# Editing a minibinder against a trigger factor C-terminal domain-containing protein

The target, a trigger factor C-terminal domain-containing protein: MQASIKKLPDYKQIASQVKKGEVKVTPEEIEKIRQEKERREKERVRQEILQKVAEEAEIEIPEDMVQRERDLILNNLKQQVSQMLQMSFEDYLKKIQKTEQELAQSLLPEAEKRVKNLLVLKAVAEKENIRASEEEIKKETDKILRSYPNVQNIDENQLKEYTKEVIRNEKTLQLLESFIGN

The starting minibinder: MSLPARFRIGKDDTEEEKKELLKAFFEFVLRESSAALGASDPYRLAKILGLPVSAVIEQRRRERR

Folding the sequences together gives this model.
Amino acid sequence: MQASIKKLPDYKQIASQVKKGEVKVTPEEIEKIRQEKERREKERVRQEILQKVAEEAEIEIPEDMVQRERDLILNNLKQQVSQMLQMSFEDYLKKIQKTEQELAQSLLPEAEKRVKNLLVLKAVAEKENIRASEEEIKKETDKILRSYPNVQNIDENQLKEYTKEVIRNEKTLQLLESFIGN
Amino acid sequence: MSLPARFRIGKDDTEEEKKELLKAFFEFVLRESSAALGASDPYRLAKILGLPVSAVIEQRRRERR
Repeated sequence: MQASIKKLPDYKQIASQVKKGEVKVTPEEIEKIRQEKERREKERVRQEILQKVAEEAEIEIPEDMVQRERDLILNNLKQQVSQMLQMSFEDYLKKIQKTEQELAQSLLPEAEKRVKNLLVLKAVAEKENIRASEEEIKKETDKILRSYPNVQNIDENQLKEYTKEVIRNEKTLQLLESFIGN
Repeated sequence: MSLPARFRIGKDDTEEEKKELLKAFFEFVLRESSAALGASDPYRLAKILGLPVSAVIEQRRRERR
């Protein structure tokens, strides 16, 4: 039996009873988009400054420093594959048709770039005598500990050194940005 | 933590589309983690705290509000 319609209802009246909601963009949504664009532009500018300085710098880069950075990048990728894609790293490699060794070798240019950027930041901080004060380190470490209140057995020396480097790097990047006239 | 929509794999995606999407995910991870040198390295902080990196990233997103 082929399909047929035996009775067609008053579809104009039926359609007239359907309501369409308004589509609105809240001020909070607009502000979130603006803040994200500003964050991305700030990051882009910082990377461009570091790239241009590193290109003109004469830097001796220890091979083991590049290898360690490559391994950190690879380990971060493995965690992101597991957490965001919910897939084993073995399955990830199969789907992109690469061995782990091929992928790790492809990371060497990025690892070298990151090491150069770190060395540039350190050198500029040293020349400008940019340091984290003990008060700044304490304030920031206390803030971190409040943000993660259930963490136990923290190596406080490592946290202090991490915080010191973060503060120094942030100050150094702020100095470099000041020459752009942002 | 939410995966950006462009990296969600659909059931109807071809194997070549999945491959290209996963390669794009690789580049996304590189870009996001390279910015950490300026702000802070979430991987290093996660190791110091004994947490998954996702916990650090999620906490930082909450604090940006």

All structures here were modeled, and the effects on binding are estimates that no experiment has tested.

## Helix 2 and the target's Y162

In trial 1, variant R44→E showed no predicted change in affinity. The binder's R44, in helix 2, had packed against target Y162 and formed a salt bridge with E165. Glutamate kept the packing but could not pair with another acid, suggesting that the bridge contributed little. The starting design remained the reference.

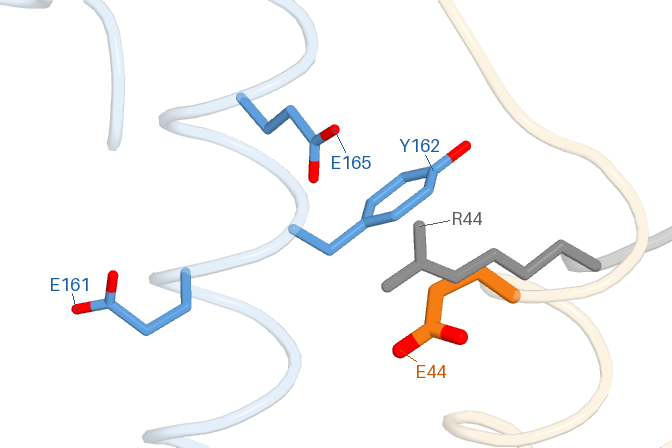
R44→E near target Y162 and E165, with the old side chain gray, the new one orange and the target's residues blue. These views use one predicted model apiece and draw its polar contacts as dashes; the text follows the consensus of the predictions, so the two can differ.

As for L45→K in trial 2, the binder was predicted to bind about as well as before. Leucine had rested on target Y162, and lysine, whose long stem is nonpolar, also reached I144 and Y148. That gain may have offset the loss of binder V56's packing on Y148 and binder R60's hydrogen bond to Y162. The edit was not kept.

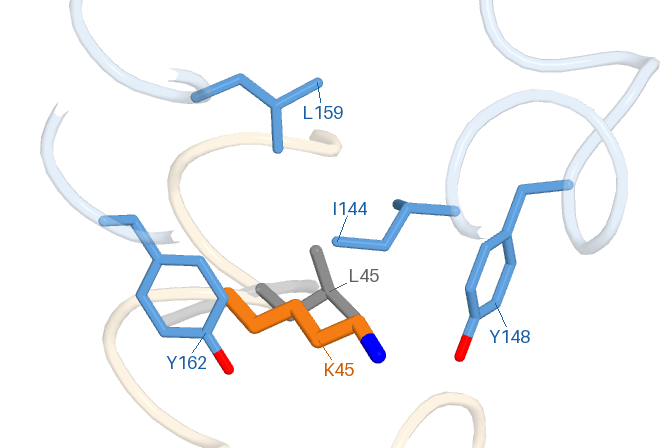
L45→K beside target I144, Y148, L159 and Y162.

## The surfaces around the target's Q80 and Y162

In trial 3, E32→Q was expected to strengthen the complex. The binder's E32, in helix 1, had no steady partner, whereas glutamine hydrogen-bonded to target Q80. An amide can donate as well as accept hydrogen bonds and is easier to remove from water than a charged group, which may explain the gain. Binder V53 and I57 also settled against Q80, though some contacts elsewhere lapsed. This design became the reference.

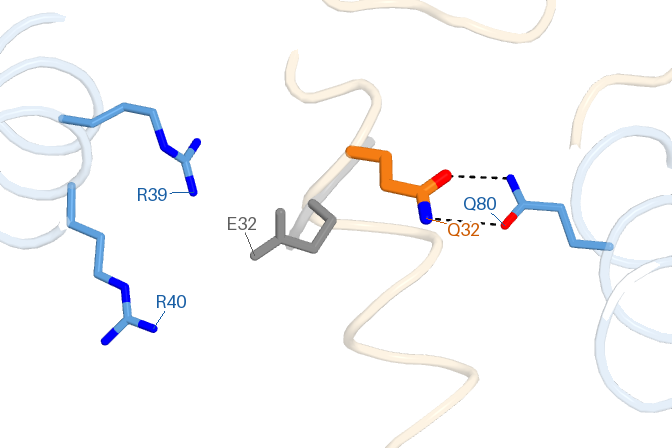
E32→Q with target R39, R40 and Q80.

According to the model, trial 4's Y43→I, L49→N and R60→Y greatly decreased binding. The binder shifted on the target. Position 43, in helix 2, left target L72, N75, N76 and Q79 for I144 and Y162. Position 49 traded the nonpolar I144, Y148 and I154 for Q79 and Q83, while Y60, in helix 3, packed against Y162 where arginine had hydrogen-bonded. Removing two large packing groups may have unseated helix 2, but no edit was isolated. The reference stood.

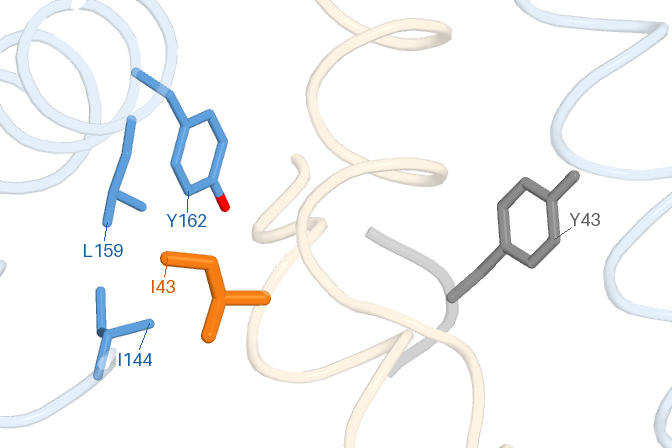
Y43→I with target I144, L159 and Y162, the old binder laid onto the new pose.

Trial 5 set L37→I, A55→E and I57→V against the reference, and the prediction was stronger binding. Binder loop position 37 went from no steady contact to grazing target Y162 and V166. In helix 3, position 55 still only brushed Y148, while the shorter V57 moved from Q80 to M84, joined there by binder S54. Methionine is a natural partner for valine, but the credit could not be divided. All three edits entered the reference.

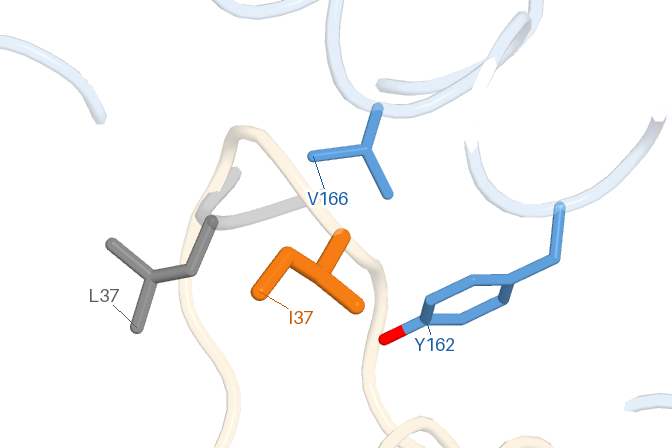
L37→I near target Y162 and V166, the old binder laid onto the new pose.

For trial 6, with S40→I, D41→S and V53→L, the computed verdict was much worse. Binder loop position 40 left target L72 for Y162 and V166, and serine at 41 lost aspartate's hydrogen bond to Y162. In helix 3, V53 had packed on Q79 and Q80 and bonded to Q83 through its backbone. Leucine, though larger, made only glancing contact, perhaps because its shape fitted less well. The set was dropped.

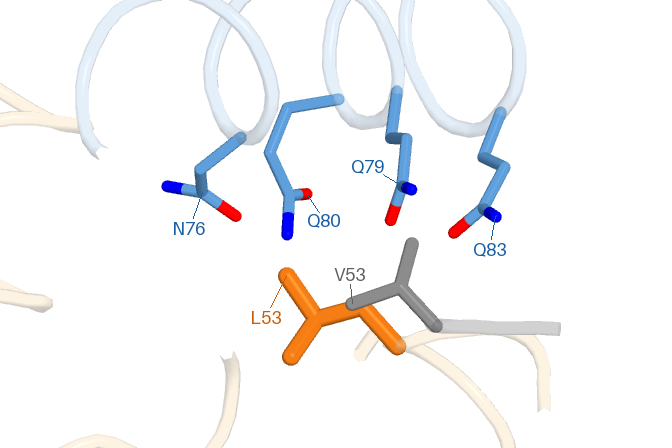
V53→L beside target N76, Q79, Q80 and Q83.

Trial 7's variant, I9→N, S33→A and Y43→S, showed a large predicted loss in affinity and was discarded. Binder loop position 9 had no steady contact either way, and position 33 stayed at the fringe of target R114. The clearest change was at 43, where tyrosine had spanned L72, N75, N76 and Q79 and the small serine reached only N76. That lost surface was a plausible cause, but an unproven one.

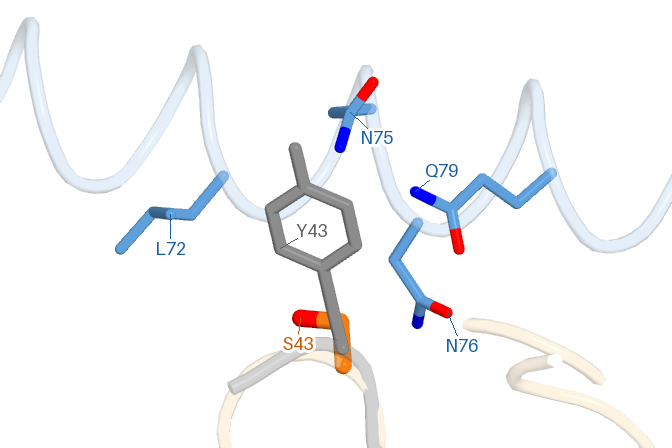
Y43→S with target L72, N75, N76 and Q79.

## The N-terminal loop and helix 1

As for F7→M in trial 8, the modeled binder ended up binding far worse. Both side chains only skimmed target L85, with methionine also brushing M84, so direct contacts did not explain the loss. Binder L3 came off L85, and binder E15 and K19 lost their polar links to K95 and Q97. The rigid ring may have braced this end of the binder, and F7 was retained.

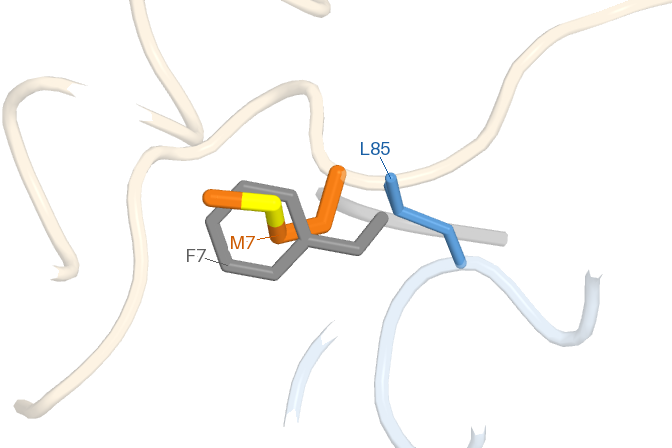
F7→M near target L85.

In trial 9, F25→M, S34→R and S40→P were expected to weaken the complex severely. The binder's F25, in helix 1, had covered target Q80, V81, M84 and L85, while methionine held only L85. In the following loop, R34 gained a salt bridge to target E110 but lay close to the like-charged R114, and P40 left L72 for Y162 and V166. Lost aromatic packing, repulsion and a stiffer loop could each have contributed. None of the edits was kept.

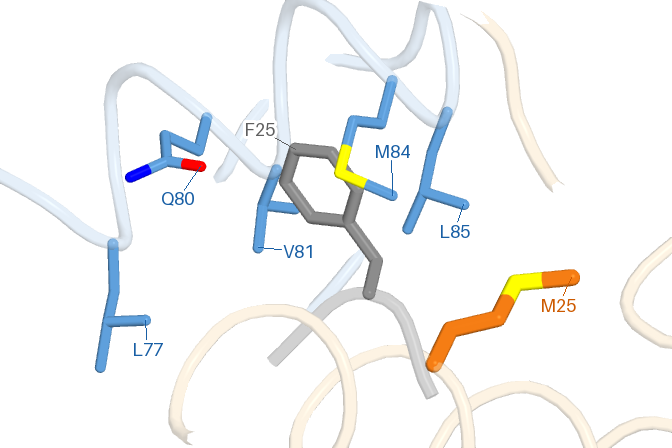
F25→M against target L77, Q80, V81, M84 and L85.

## Helix 2 and its neighbors

According to the model, trial 10's Y43→L, L49→W and V53→Y sharply decreased binding. The binder's W49 kept leucine's partners, target I144, Y148 and V151, and added L145, I154 and L159. Yet L43 and Y53 packed only on N76, giving up Q79 and their other partners. Whether tryptophan helped or crowded its site was unresolved, but the wider contact did not rescue the design. The reference was unchanged.

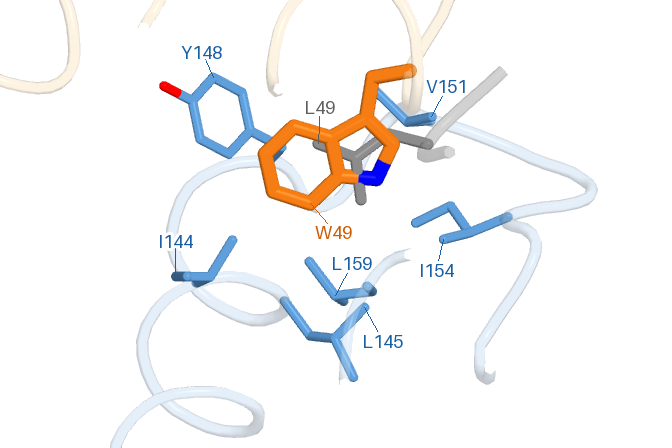
L49→W among target I144, L145, Y148, V151, I154 and L159.

Trial 11 compared D41→L with the reference, and predicted binding was far weaker. Leucine packed on target Y162 and E165 but could not replace aspartate's hydrogen bond to Y162. The binder's Q32 and V53 also lost their hold on Q80. Aspartate often stabilizes the start of a helix, so D41 may have both bound the target and positioned helix 2. It stayed in place.

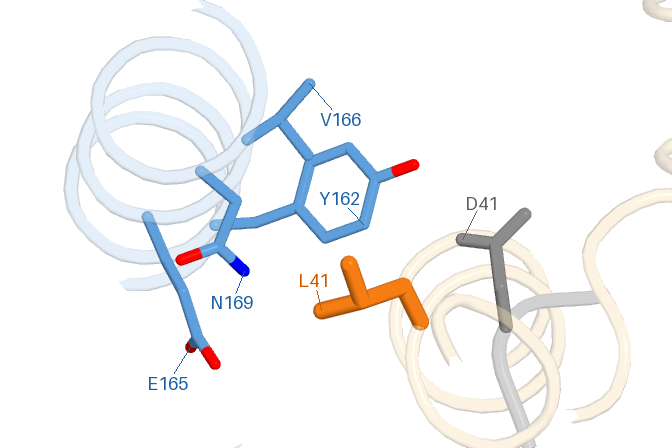
D41→L beside target Y162, E165, V166 and N169.

For trial 12, with R8→K, Q32→E and A35→P, the predicted call was worse. Binder loop position 8 made no steady contact in either form. Restoring E32 removed the hydrogen bond to target Q80, consistent with trial 3. A35 had packed on L173 and made a backbone hydrogen bond to E43, while proline, which has no backbone NH, merely grazed Q47. Either loss could have mattered, and the edits were set aside.

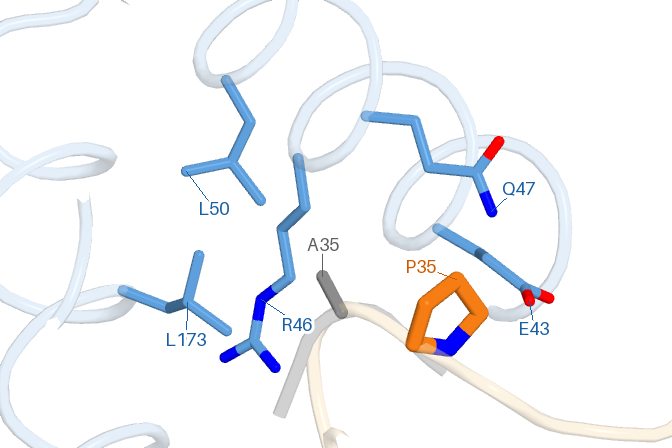
A35→P near target E43, R46, Q47, L50 and L173.

Trial 13's variant, V29→Y, D41→M and V56→M, showed a steep predicted loss in affinity. In helix 1, Y29 kept valine's packing on target L77 and Q80 and added hydrogen bonds to the backbone of I73 and L77, but binder Q32 lost Q80. M56 packed on Y148 as valine had. M41, like leucine before it, lacked the hydrogen bond to Y162, so that edit might have sufficed for the loss. Nothing was carried forward.

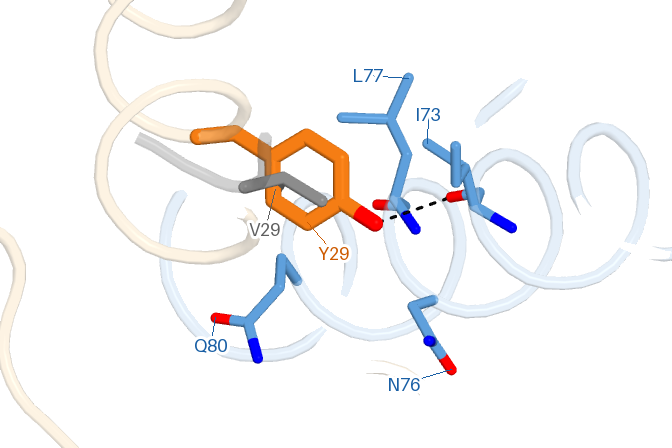
V29→Y with target I73, N76, L77 and Q80, the old binder laid onto the new pose.

## The loop between helices 1 and 2

As for A35→S in trial 14, the binder was predicted to bind about as well as the reference. Serine preserved alanine's backbone bond to target E43 and packing on L173, and added hydrogen bonds to E43 and Q47. These may only have replaced bonds to water, or been offset by binder V57 leaving M84. Alanine was kept.

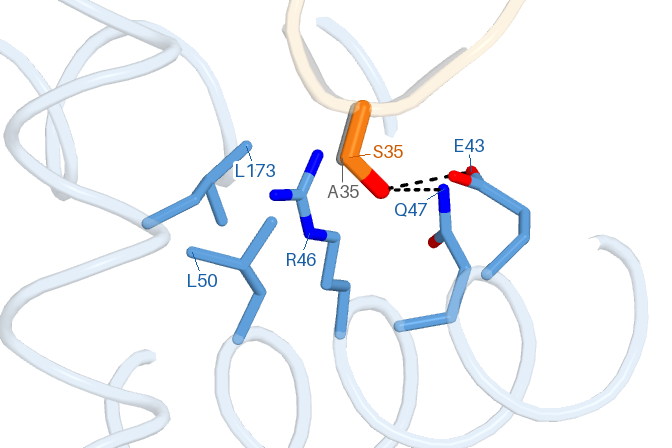
A35→S near target E43, R46, Q47, L50 and L173.

In trial 15, S33→A alone was expected to weaken the complex greatly. Serine had only brushed target R114, while alanine packed on I73 and made a backbone bond to R114. However, binder L30 lost its own backbone bond to R114, and binder Y43 slipped off N75 and Q79. The hydroxyl may have helped shape the loop, so S33 stayed. This edit could also have accounted for trial 7, leaving Y43's role there uncertain.

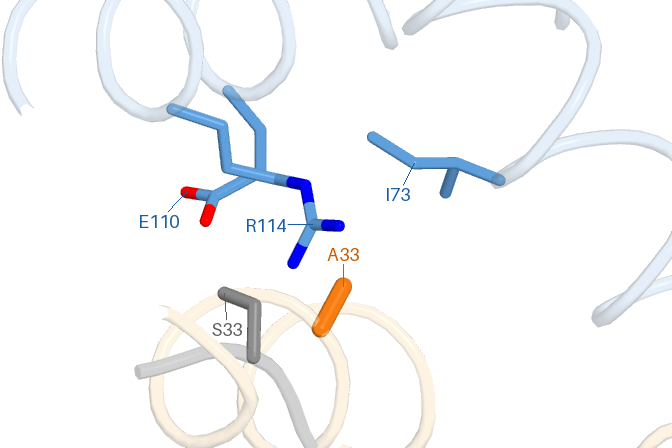
S33→A with target I73, E110 and R114, the old binder laid onto the new pose.

According to the model, trial 16's K19→M, L30→A and A35→F greatly decreased binding. In helix 1, M19 still packed on target I96 and Q97 but lost lysine's hydrogen bond to Q97, and A30 lacked the backbone bond to R114. F35 left E43 and L173 for Q47, perhaps being too bulky for alanine's place. No single edit could be blamed, and none was adopted.

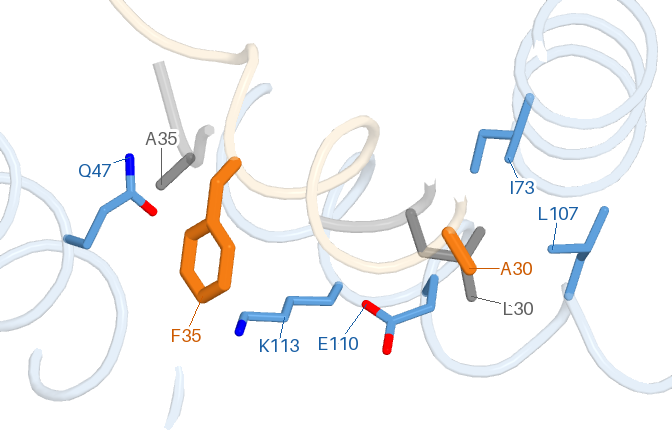
A35→F and L30→A with target Q47, I73, L107, E110 and K113, the old binder laid onto the new pose.

Trial 17 set P4→A, A36→S and A39→P against the reference, and predicted binding was equivalent. Binder position 4, in the N-terminal loop, gave up a faint contact with target M84. S36 preserved the backbone bond to N169, which needs no particular side chain, and P39 left R114 to graze E165. These positions seemed tolerant, at least together, and the reference stood.

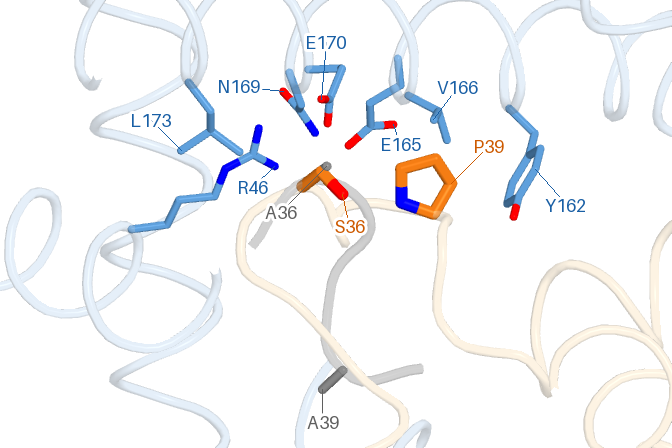
A36→S and A39→P with target R46, Y162, E165, V166, N169, E170 and L173.

## The whole interface

The best design came from trial 5, carried E32→Q, L37→I, A55→E and I57→V, and was predicted to bind far better than the start.

Its sequence: MSLPARFRIGKDDTEEEKKELLKAFFEFVLRQSSAAIGASDPYRLAKILGLPVSEVVEQRRRERR

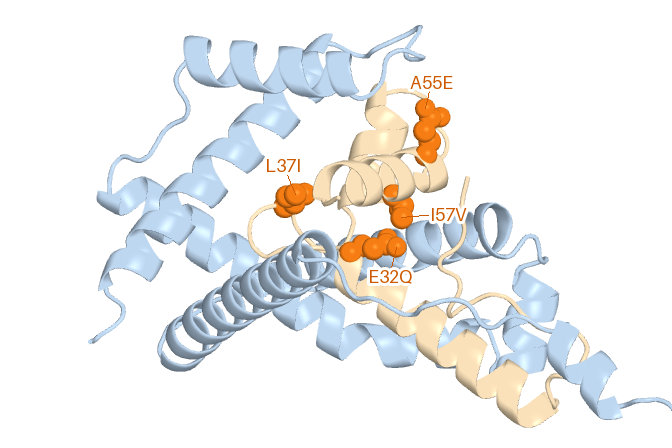
The final complex, with the target pale blue, the binder pale orange and the side chains that differ from the start as orange spheres.

The predictions favored a binder that covered both of the target's main nonpolar surfaces. Binder L22, F25, F26 and V29 lay along the stretch from target L77 to L107, while binder L45, I48, L49 and L51 met the surface around Y148, V151, L159 and Y162. Binder Y43 and V53 packed near target Q79, and every variant replacing either fared much worse, though always alongside other edits.

Single edits gave the firmest guidance. On the binder, the models preferred a neutral amide at 32 for target Q80, aspartate at 41 for target Y162, serine at 33 and an aromatic ring at 7, although the last two hardly touched the target. Position 35 accepted small residues, 44 a charge reversal and 45 a lysine. The combination of I37, E55 and V57 was also favored.

The predictions argued against nonpolar replacements for the binder's D41 or S33 and, less certainly, against shrinking F25 or Y43, enlarging V53, or putting proline or a ring at 35. Added contacts brought no predicted gain when established ones gave way elsewhere.